The target is a DUF3368 domain-containing protein from Euryarchaeota, possibly a single domain of it.

Target sequence: MLVFDATPLIYLAKVGKLHLIGNISEKKVIPASVFEEVVVKGKEAGKTDALIIERLIEQGVFQVTEVKETDAHRELMKNKKLSKADVEVLALAKVEDGFAIVDEDYARWVAEVEDIKCGGTIYLIFSLLEKGVITKREAREIVDGIIEKGWFCSTDLYARILRRLEEKYH

Starting nanobody, numbered sequentially like the target: EVQLQESGGGLVQAGGSLRLSCAASGSISSLYATGWYRQAPGKQREVVAVIFISGSIKYVDSVKGRFTISRDNAKNTVYLQMNSLKPEDTAVYYCNVKDYIGPGKDEWGKGTLVTVSS

Modelled complex:
């Protein structure tokens, strides 16, 4: 099970590549608070990425899930540095022994503390590349495209991404 | 594949200090996260400190102000300076590297034992 935060959904939609996630075999889940943020509020703000995300949900690529109050959810709610969406992503991933798709370092840190598997938007892009869904050129174009649209990428991360794309993976 | 080897563990009295080192095969500047974890007897392994690719450093609350993680990219080495040690810091300490860029696997060291006597 892959549990999605807002950032991966928004930026992959902004570059017109979110549909490719449908080629990943794992169940793809959006917590209700993330849906509220990226679809409901996004549509109110007139964002075209919100319509793309909504369409993929309607097609069954992603499933929207209500996150039940568990002990994990209650414990994570005590952390004032986590948004409601972060809490729902991490709590659902913990309970389901799933994989949290999060980009923000503090959320990744909490995942380490809670022993929750996690990766970010770049993890998704490289998963598609390894599965042969996209070429190395397409992977580079997606990375450059999300950065152009505002996805935060440090100089060190960008250099590592380029190095990884140049490595042979036969 | 990165191979990791920890050193610097041992027996120390409470209030003392130790410096752990983790030597990596290959360049750690190409890795996006490095960290220290510990496992006390009869307990689950827990994260102690992480350096993220952003340069952000995070510590578990129980070690803040006492432990310092650092790395030397020229030496391919990650350090954990442990000051003001307490008996509850007694554990096997593991270093770890993570590949958040692709579907690669975490690499773990074999661990080094730290024993803090009262």
């Amino acid at each position: 099970m892959l549990v999605f935060d807002a950032t991966p959904l928004i930026y992959l939609a902004k570059v017109g590549k979110l549909h490719l996630i449908g080629n990943i075999s794992e169940k793809k889940v959006i917590p209700a608070s993330v849906f509220e943020e990226v679809v409901v509020k996004g549509k109110e703000a007139g964002k075209t990425d919100a319509l793309i995300i909504e369409r993929l949900i309607e097609q069954g690529v992603f499933q929207v899930t209500e996150v039940k109050e568990t002990d994990a959810h209650r414990e994570l709610m005590k952390n004032k540095k986590l948004s409601k969406a972060d809490v729902e992503v991490l709590a659902l991933a913990k309970v389901e022994d799933g994989f949290a798709i999060v980009d923000e370092d503090y959320a990744r840190w909490v995942a380490e503390v809670e022993d929750i598997k996690c990766g970010g938007t770049i993890y998704l892009i490289f998963s598609l590349l390894e599965k042969g869904v996209i070429t190395k050129r397409e992977a580079r174009e997606i990375v450059d495209g999300i950065i152009e649209k505002g996805w935060f990428c440090s100089t060190d991360l960008y250099a590592r991404i380029l190095r990884r794309l140049e490595e042979k993976y036969h | 594949e990165v191979q990791l080897q920890e050193s610097g563990g041992g027996l120390v009295q409470a209030g003392g200090s130790l410096r752990l080192s983790c030597a990596a095969s290959g360049s750690i500047s190409s890795l996006y996260a490095t960290g220290w974890y510990r496992q006390a007897p009869g307990k689950q392994r827990e994260v102690v400190a992480v350096i993220f690719i952003s340069g952000s450093i995070k510590y578990v609350d129980s070690v803040k102000g006492r432990f310092t993680i650092s790395r030397d990219n020229a030496k391919n080495t990650v350090y954990l300076q442990m000051n003001s040690l307490k008996p509850e810091d007694t554990a096997v300490y593991y270093c770890n590297v993570k590949d958040y860029i692709g579907p690669g696997k975490d690499e773990w060291g074999k661990g080094t034992l730290v024993t803090v006597s009262s």

Every structure and outcome here reflects a computational prediction of the interface, not a laboratory measurement.

## Step 1: Phe52

F52H replaces a CDR2 phenylalanine that rests against the target's Asp105 and Trp109. The variant underperforms in silico, and the starting sequence remains the working design. His52 keeps no consistent contact with the target, so the smaller, more polar ring probably costs the binder its hold on this patch.

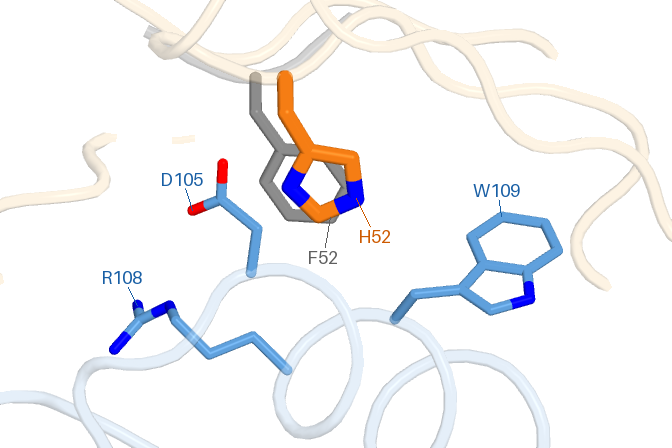
F52H with the old side chain in gray, the new one in orange, and target residues Asp105, Arg108 and Trp109 in blue. These views use one predicted model apiece and draw its polar contacts as dashes; the text counts only contacts that most of the models share.

## Step 2: Lys58

K58H alters a CDR2 lysine lying against the target's Trp109. It ranks better and is carried forward. His58 touches both Tyr106 and Trp109, while the binder's Ser56 gains a hydrogen bond to target Asp105. A flat ring plausibly suits these aromatic neighbours better than a flexible, charged chain.

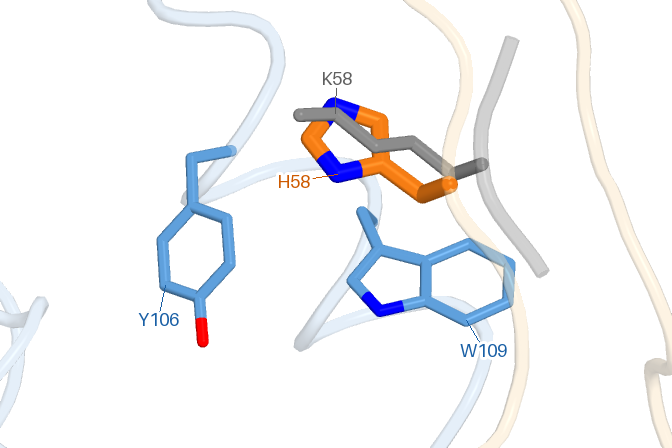
K58H beside target Tyr106 and Trp109.

## Step 3: Phe52 and Ile53

In F52N+I53R, the outgoing CDR2 residues contact the target's Asp105, Arg108 and Trp109 (Phe52) and Asp156 and Leu157 (Ile53). Predicted binding is far weaker, and the pair is dropped. The nanobody moves on the target: Asn52 only grazes Asp105, Arg53 sits near the similarly charged Arg108, and the binder's Tyr32 loses its hydrogen bond to Asp105. Lost packing and repulsion may both contribute.

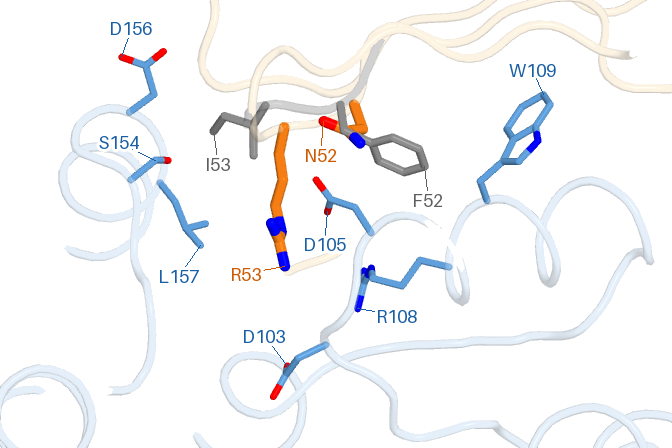
F52N+I53R with target residues including Asp105, Arg108, Trp109, Asp156 and Leu157.

## Step 4: Ser30

S30G removes a CDR1 side chain that brushes the target's Arg160 and Arg163. The substitution is predicted to be harmless but brings no gain, so it is not kept. Gly30 still skims Arg160, suggesting that the serine adds little. Elsewhere, the binder's Lys105 comes near the positive charge of target Arg164.

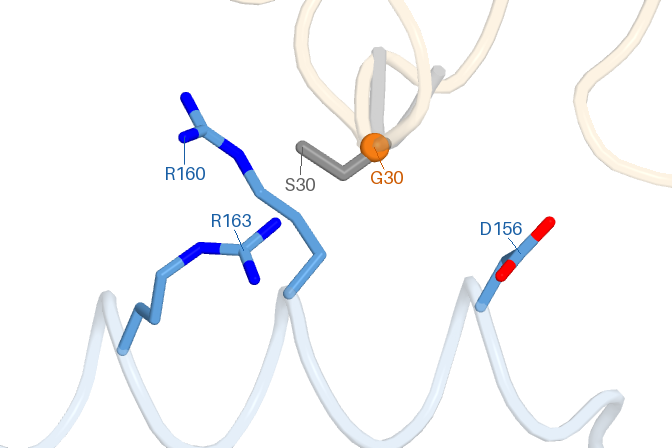
S30G near target Asp156, Arg160 and Arg163.

## Step 5: Tyr100

Y100L exchanges a CDR3 tyrosine that leans on the target's Arg108. The ranking is about level, and the working design stands. Leu100 instead meets the target's hydrophobic Ile122 and Phe126. The binder's Ser29 gains a hydrogen bond to Glu167 as Tyr32 loses one to Asp105, so gains and losses may cancel.

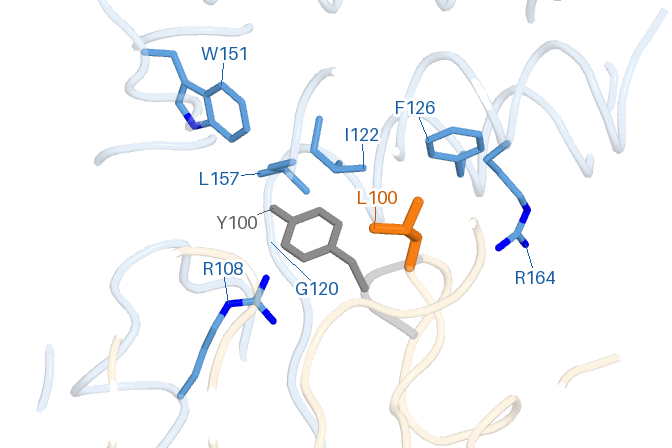
Y100L with target residues including Arg108, Ile122 and Phe126.

## Step 6: Ile53 and Ile101

I53L+I101L changes two isoleucines: Ile53 in CDR2 contacts the target's Asp156 and Leu157, and Ile101 in CDR3 contacts Ile122, Phe126 and Arg164. Predicted binding is essentially unchanged, and neither substitution is retained. Leu53 keeps its partners and adds Arg160, whereas Leu101 holds only Phe126. The binder's Ser29 again bonds to Glu167. Preserving size and hydrophobicity probably makes the pair tolerable.

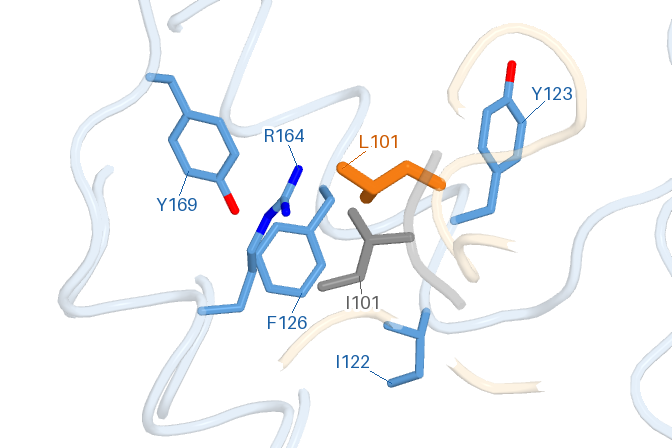
I101L with target residues including Ile122, Phe126 and Arg164.

## Step 7: Tyr32 and Tyr59

Y32L+Y59I replaces Tyr32 in CDR1, which hydrogen-bonds to the target's Asp105 and Arg108 and rests on the latter, and Tyr59 in CDR2, which grazes Trp109. The variant ranks about the same and is set aside. Leu32 cannot make those bonds but finds target Arg160, which may compensate. Ile59 remains peripheral.

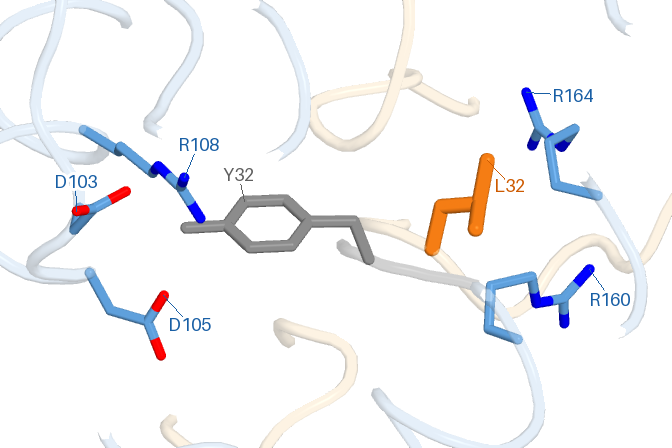
Y32L with target residues including Asp105, Arg108 and Arg160.

## Step 8: Phe52 and Tyr100

F52R+Y100L combines substitutions at Phe52, which lies against the target's Asp105, Arg108 and Trp109, and Tyr100, which also touches Arg108. It neither outperforms nor underperforms in silico, leaving the working design in place. Arg52 forms a salt bridge with Asp105, although near the positive Arg108, and Leu100 contacts Ile122, Arg160, Ile161 and Arg164. Hydrogen bonds to Asp105 pass from the binder's Tyr32 and Ser54 to His58. Since Y100L alone is neutral, arginine seems acceptable at 52, perhaps because it stays engaged with Asp105 where histidine and asparagine largely withdraw.

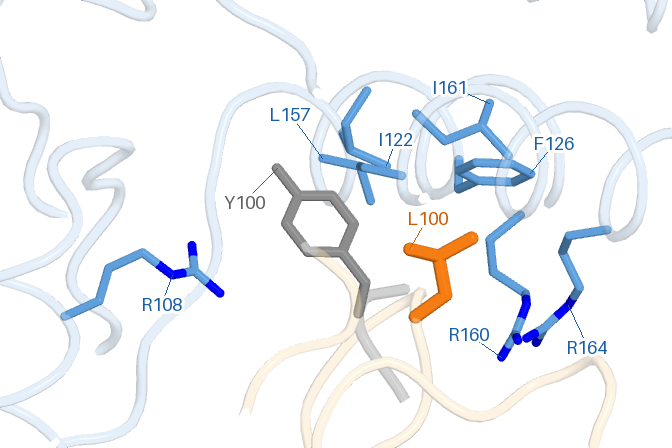
Y100L with target residues including Ile122, Arg160, Ile161 and Arg164.

## Step 9: Ile53 and Tyr59

I53T+Y59V shortens two CDR2 side chains, the first seated on the target's Asp156 and Leu157, the second at the fringe of Trp109. The result is a poorer predicted binder and is discarded. Thr53 only brushes Ser154, Asp156 and Leu157, while Val59 is as marginal as the tyrosine. Weakened packing at 53 is the likelier cause, though neither substitution is tested alone.

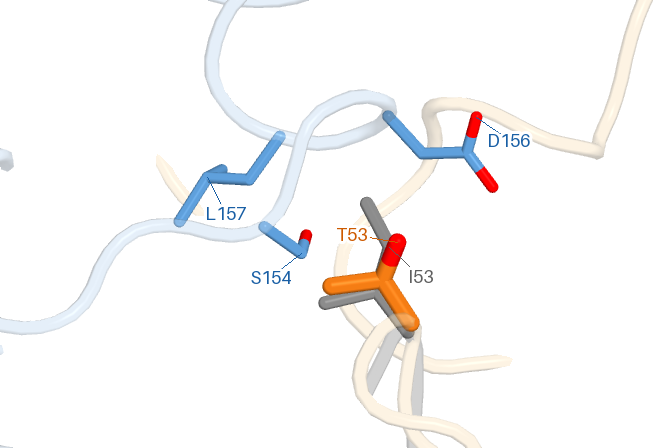
I53T beside target Ser154, Asp156 and Leu157.

## Step 10: Lys105

K105R modifies a CDR3 lysine with no lasting target contact. The ranking hardly moves, so lysine stays. Arg105 forms a salt bridge with the target's Glu167 but also lies against Arg164, and attraction and repulsion may offset each other.

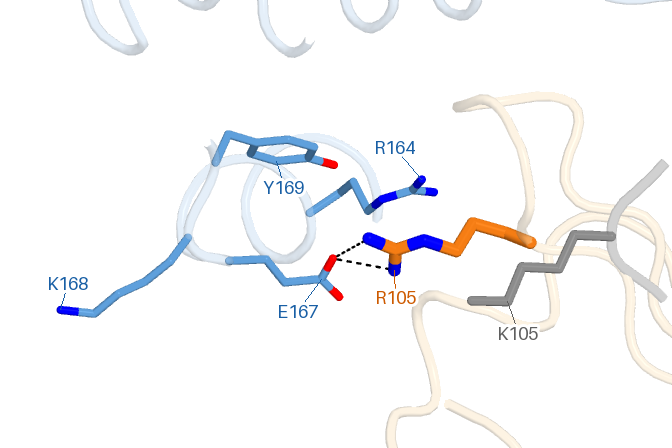
K105R with target residues including Arg164 and Glu167.

## Step 11: Tyr32 and Lys105

Y32H+K105R replaces both the tyrosine bonded to the target's Asp105 and Arg108 and the unengaged CDR3 lysine. The combination is predicted to be harmful and is rejected. Neither new residue holds a stable contact, although the binder's Leu31 now meets target Arg160. Because K105R alone is neutral, His32 is the likelier liability: unlike leucine, it gives up the tyrosine's interactions without finding others.

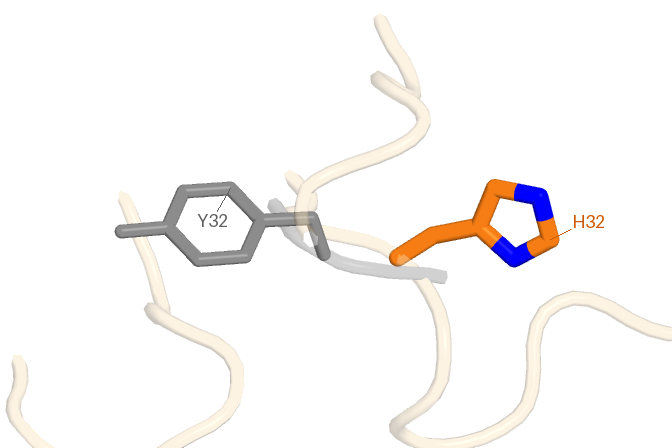
Y32H, with the previous binder superimposed on the new pose and no target residue near enough to draw.

## Step 12: Pro103

P103A replaces a CDR3 proline resting on the target's Tyr123. Predicted binding is similar, and proline is retained. Ala103 makes the same contact, so a small nonpolar side chain appears sufficient, even without the ring's rigidity.

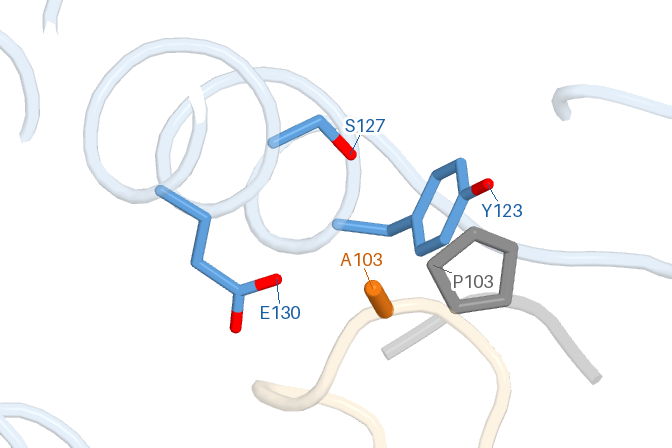
P103A near target Tyr123, Ser127 and Glu130, with the previous binder superimposed on the new pose.

## Step 13: Ser30 and Tyr59

S30A+Y59R alters two edge residues, Ser30 near the target's Arg160 and Arg163 and Tyr59 near Trp109. The pair ranks no better or worse and is not adopted. Ala30 grazes Arg164, Arg59 grazes Trp109, and the binder's Pro103 picks up target Ser127. Both substituted positions probably engage too lightly to matter much.

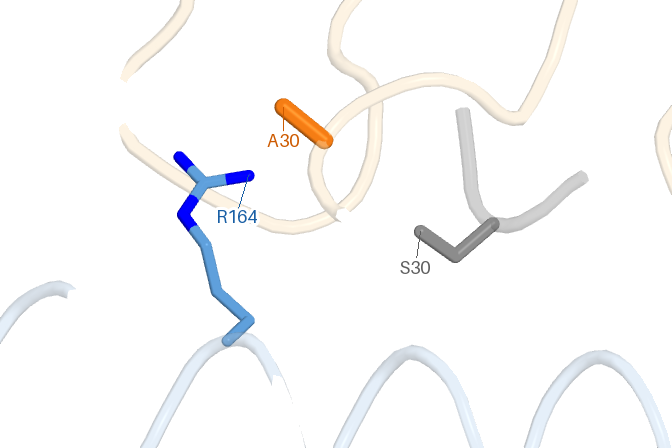
S30A near target Arg164, with the previous binder superimposed on the new pose.

## Step 14: Ser29

S29D puts a negative charge on a CDR1 position that lightly touches the target's Asp156. It is predicted to be harmless, without earning a place in the working design. Asp29 finds no regular partner, which likely explains why the charge has little effect.

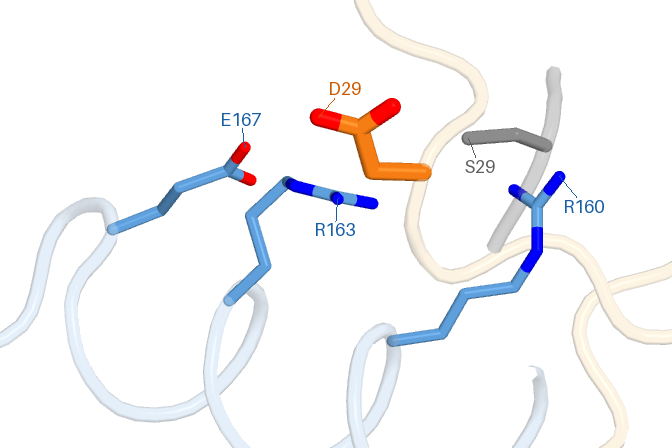
S29D near target Arg160, Arg163 and Glu167, with the previous binder superimposed on the new pose.

## Step 15: Ser29

S29N gives the same serine, at the edge of target Asp156, an uncharged amide. The ranking again stays level, and serine remains. Asn29 keeps only that glancing contact, consistent with a position that accepts various small polar residues.

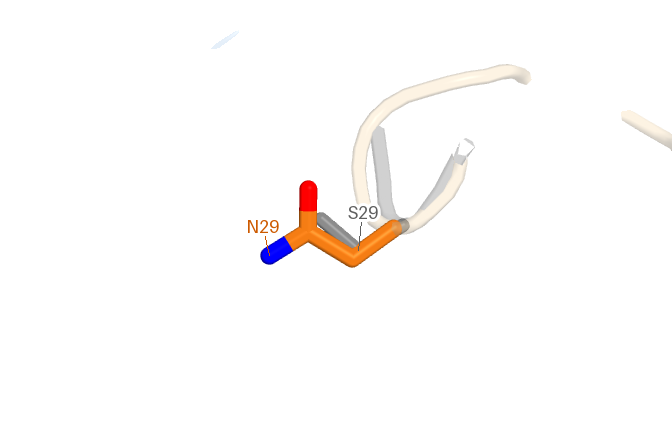
S29N, with no target residue near enough to draw.

## Step 16: Ser30 and Tyr100

S30G+Y100I replaces the serine skirting the target's Arg160 and Arg163 and the tyrosine resting on Arg108. This variant outperforms in silico and becomes the working design. Ile100 settles against Ile122, Phe126, Ile161 and Arg164, while Gly30 stays peripheral. The binder's Ser29 bonds to Glu167, and its Tyr37 takes over packing against Glu112 from Lys98. S30G alone is neutral, which points to Ile100, although the two could cooperate. Leucine reaches the same largely hydrophobic patch without benefit, so isoleucine's branching near the backbone may matter.

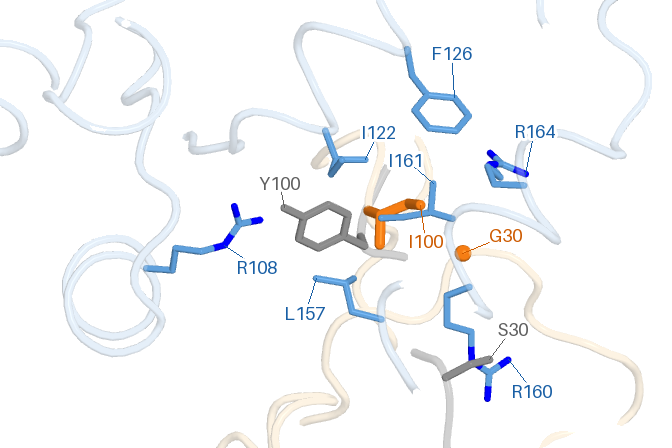
S30G+Y100I with target residues including Arg108, Ile122, Phe126, Ile161 and Arg164.

## Step 17: Leu31

L31Y enlarges a CDR1 residue that now lies against the target's Arg160. Predicted binding is stronger, and the substitution is carried forward. Tyr31 keeps the packing and adds a hydrogen bond to Arg160; a ring bearing a hydroxyl plausibly suits arginine's flat, polar tip. The binder's Asp99 also gains a salt bridge to Arg160, and Ile100 reaches Leu157. These gains apparently outweigh the loss of bonds from binder Ile28 to Arg160 and Ser29 to Glu167, and the approach of binder Glu1 to the negative Glu167.

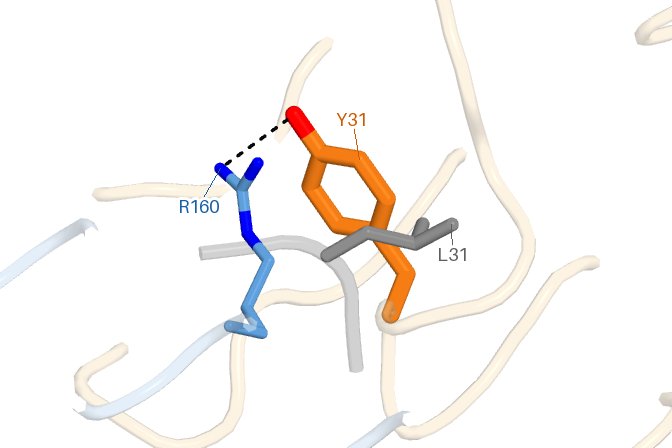
L31Y beside target Arg160.

## Step 18: Ile100 and Pro103

I100L+P103T changes two CDR3 residues: Ile100 contacts the target's Ile122, Leu157 and Ile161, and Pro103 contacts its Phe99 and Tyr123. The variant ranks worse and is not kept. Leu100 touches Ile122 and Arg160 but leaves Leu157 and Ile161, and Thr103 only skims Tyr123. The binder also loses Tyr31's hydrogen bond to Arg160 and Lys105's salt bridge to Glu130. Either substitution could be responsible for this apparently looser fit.

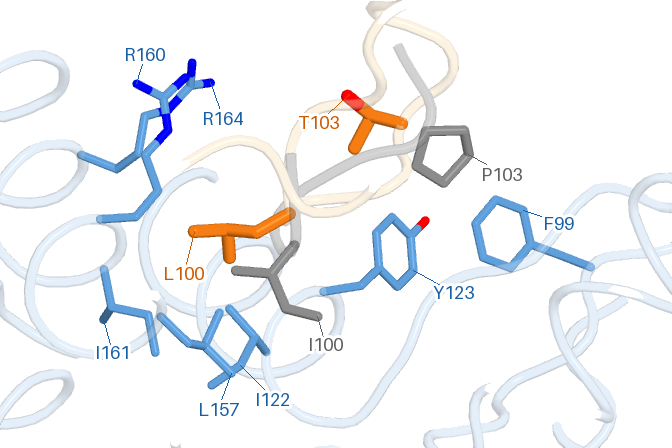
I100L+P103T with target residues including Phe99, Ile122, Tyr123, Leu157 and Ile161.

## The final design and the target's preferences

The best design comes from step 17 and carries S30G+L31Y+K58H+Y100I. It ranks far better than the starting nanobody, and its interface is predicted with confidence.

Final sequence: EVQLQESGGGLVQAGGSLRLSCAASGSISGYYATGWYRQAPGKQREVVAVIFISGSIHYVDSVKGRFTISRDNAKNTVYLQMNSLKPEDTAVYYCNVKDIIGPGKDEWGKGTLVTVSS

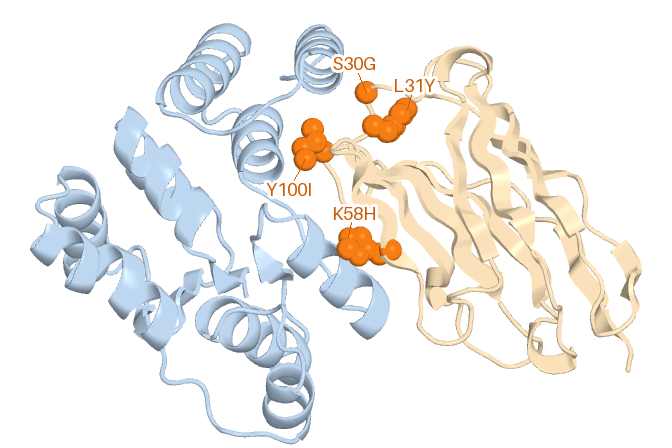
The final complex, with the target in pale blue, the binder in pale orange and side chains that differ from the start as orange spheres.

The predictions favor a binder that covers two largely helical regions. In the first, target Trp109 is surrounded by the binder's Val47, Val50, Phe52 and His58. Histidine is preferred to lysine at 58, where it also reaches Tyr106, and position 52 suits phenylalanine or, apparently, an arginine that pairs with Asp105. The target's acidic residues find polar partners: Ser54 and Ser56 for Asp105, and Tyr37 and Lys98 for Glu112, although these four are never varied.

In the second region, the target's Ile122, Phe126, Leu157 and Ile161 favor aliphatic side chains, with isoleucine at binder position 100 and isoleucine or leucine at 53 and 101. A small nonpolar residue at 103 suits target Tyr123. The neighbouring arginines are met by Tyr31, which rests on and bonds to Arg160, and by binder Asp99, which bridges Arg160 and Arg164.

The predictions argue against substitutions that surrender a contact without replacing it, as histidine does at 32 or 52. On the evidence of paired substitutions, they also discourage asparagine at 52, arginine or threonine at 53, and leucine at 100 together with threonine at 103. Binder positions 29, 30, 59 and 105 show little effect of their own among the residues tried.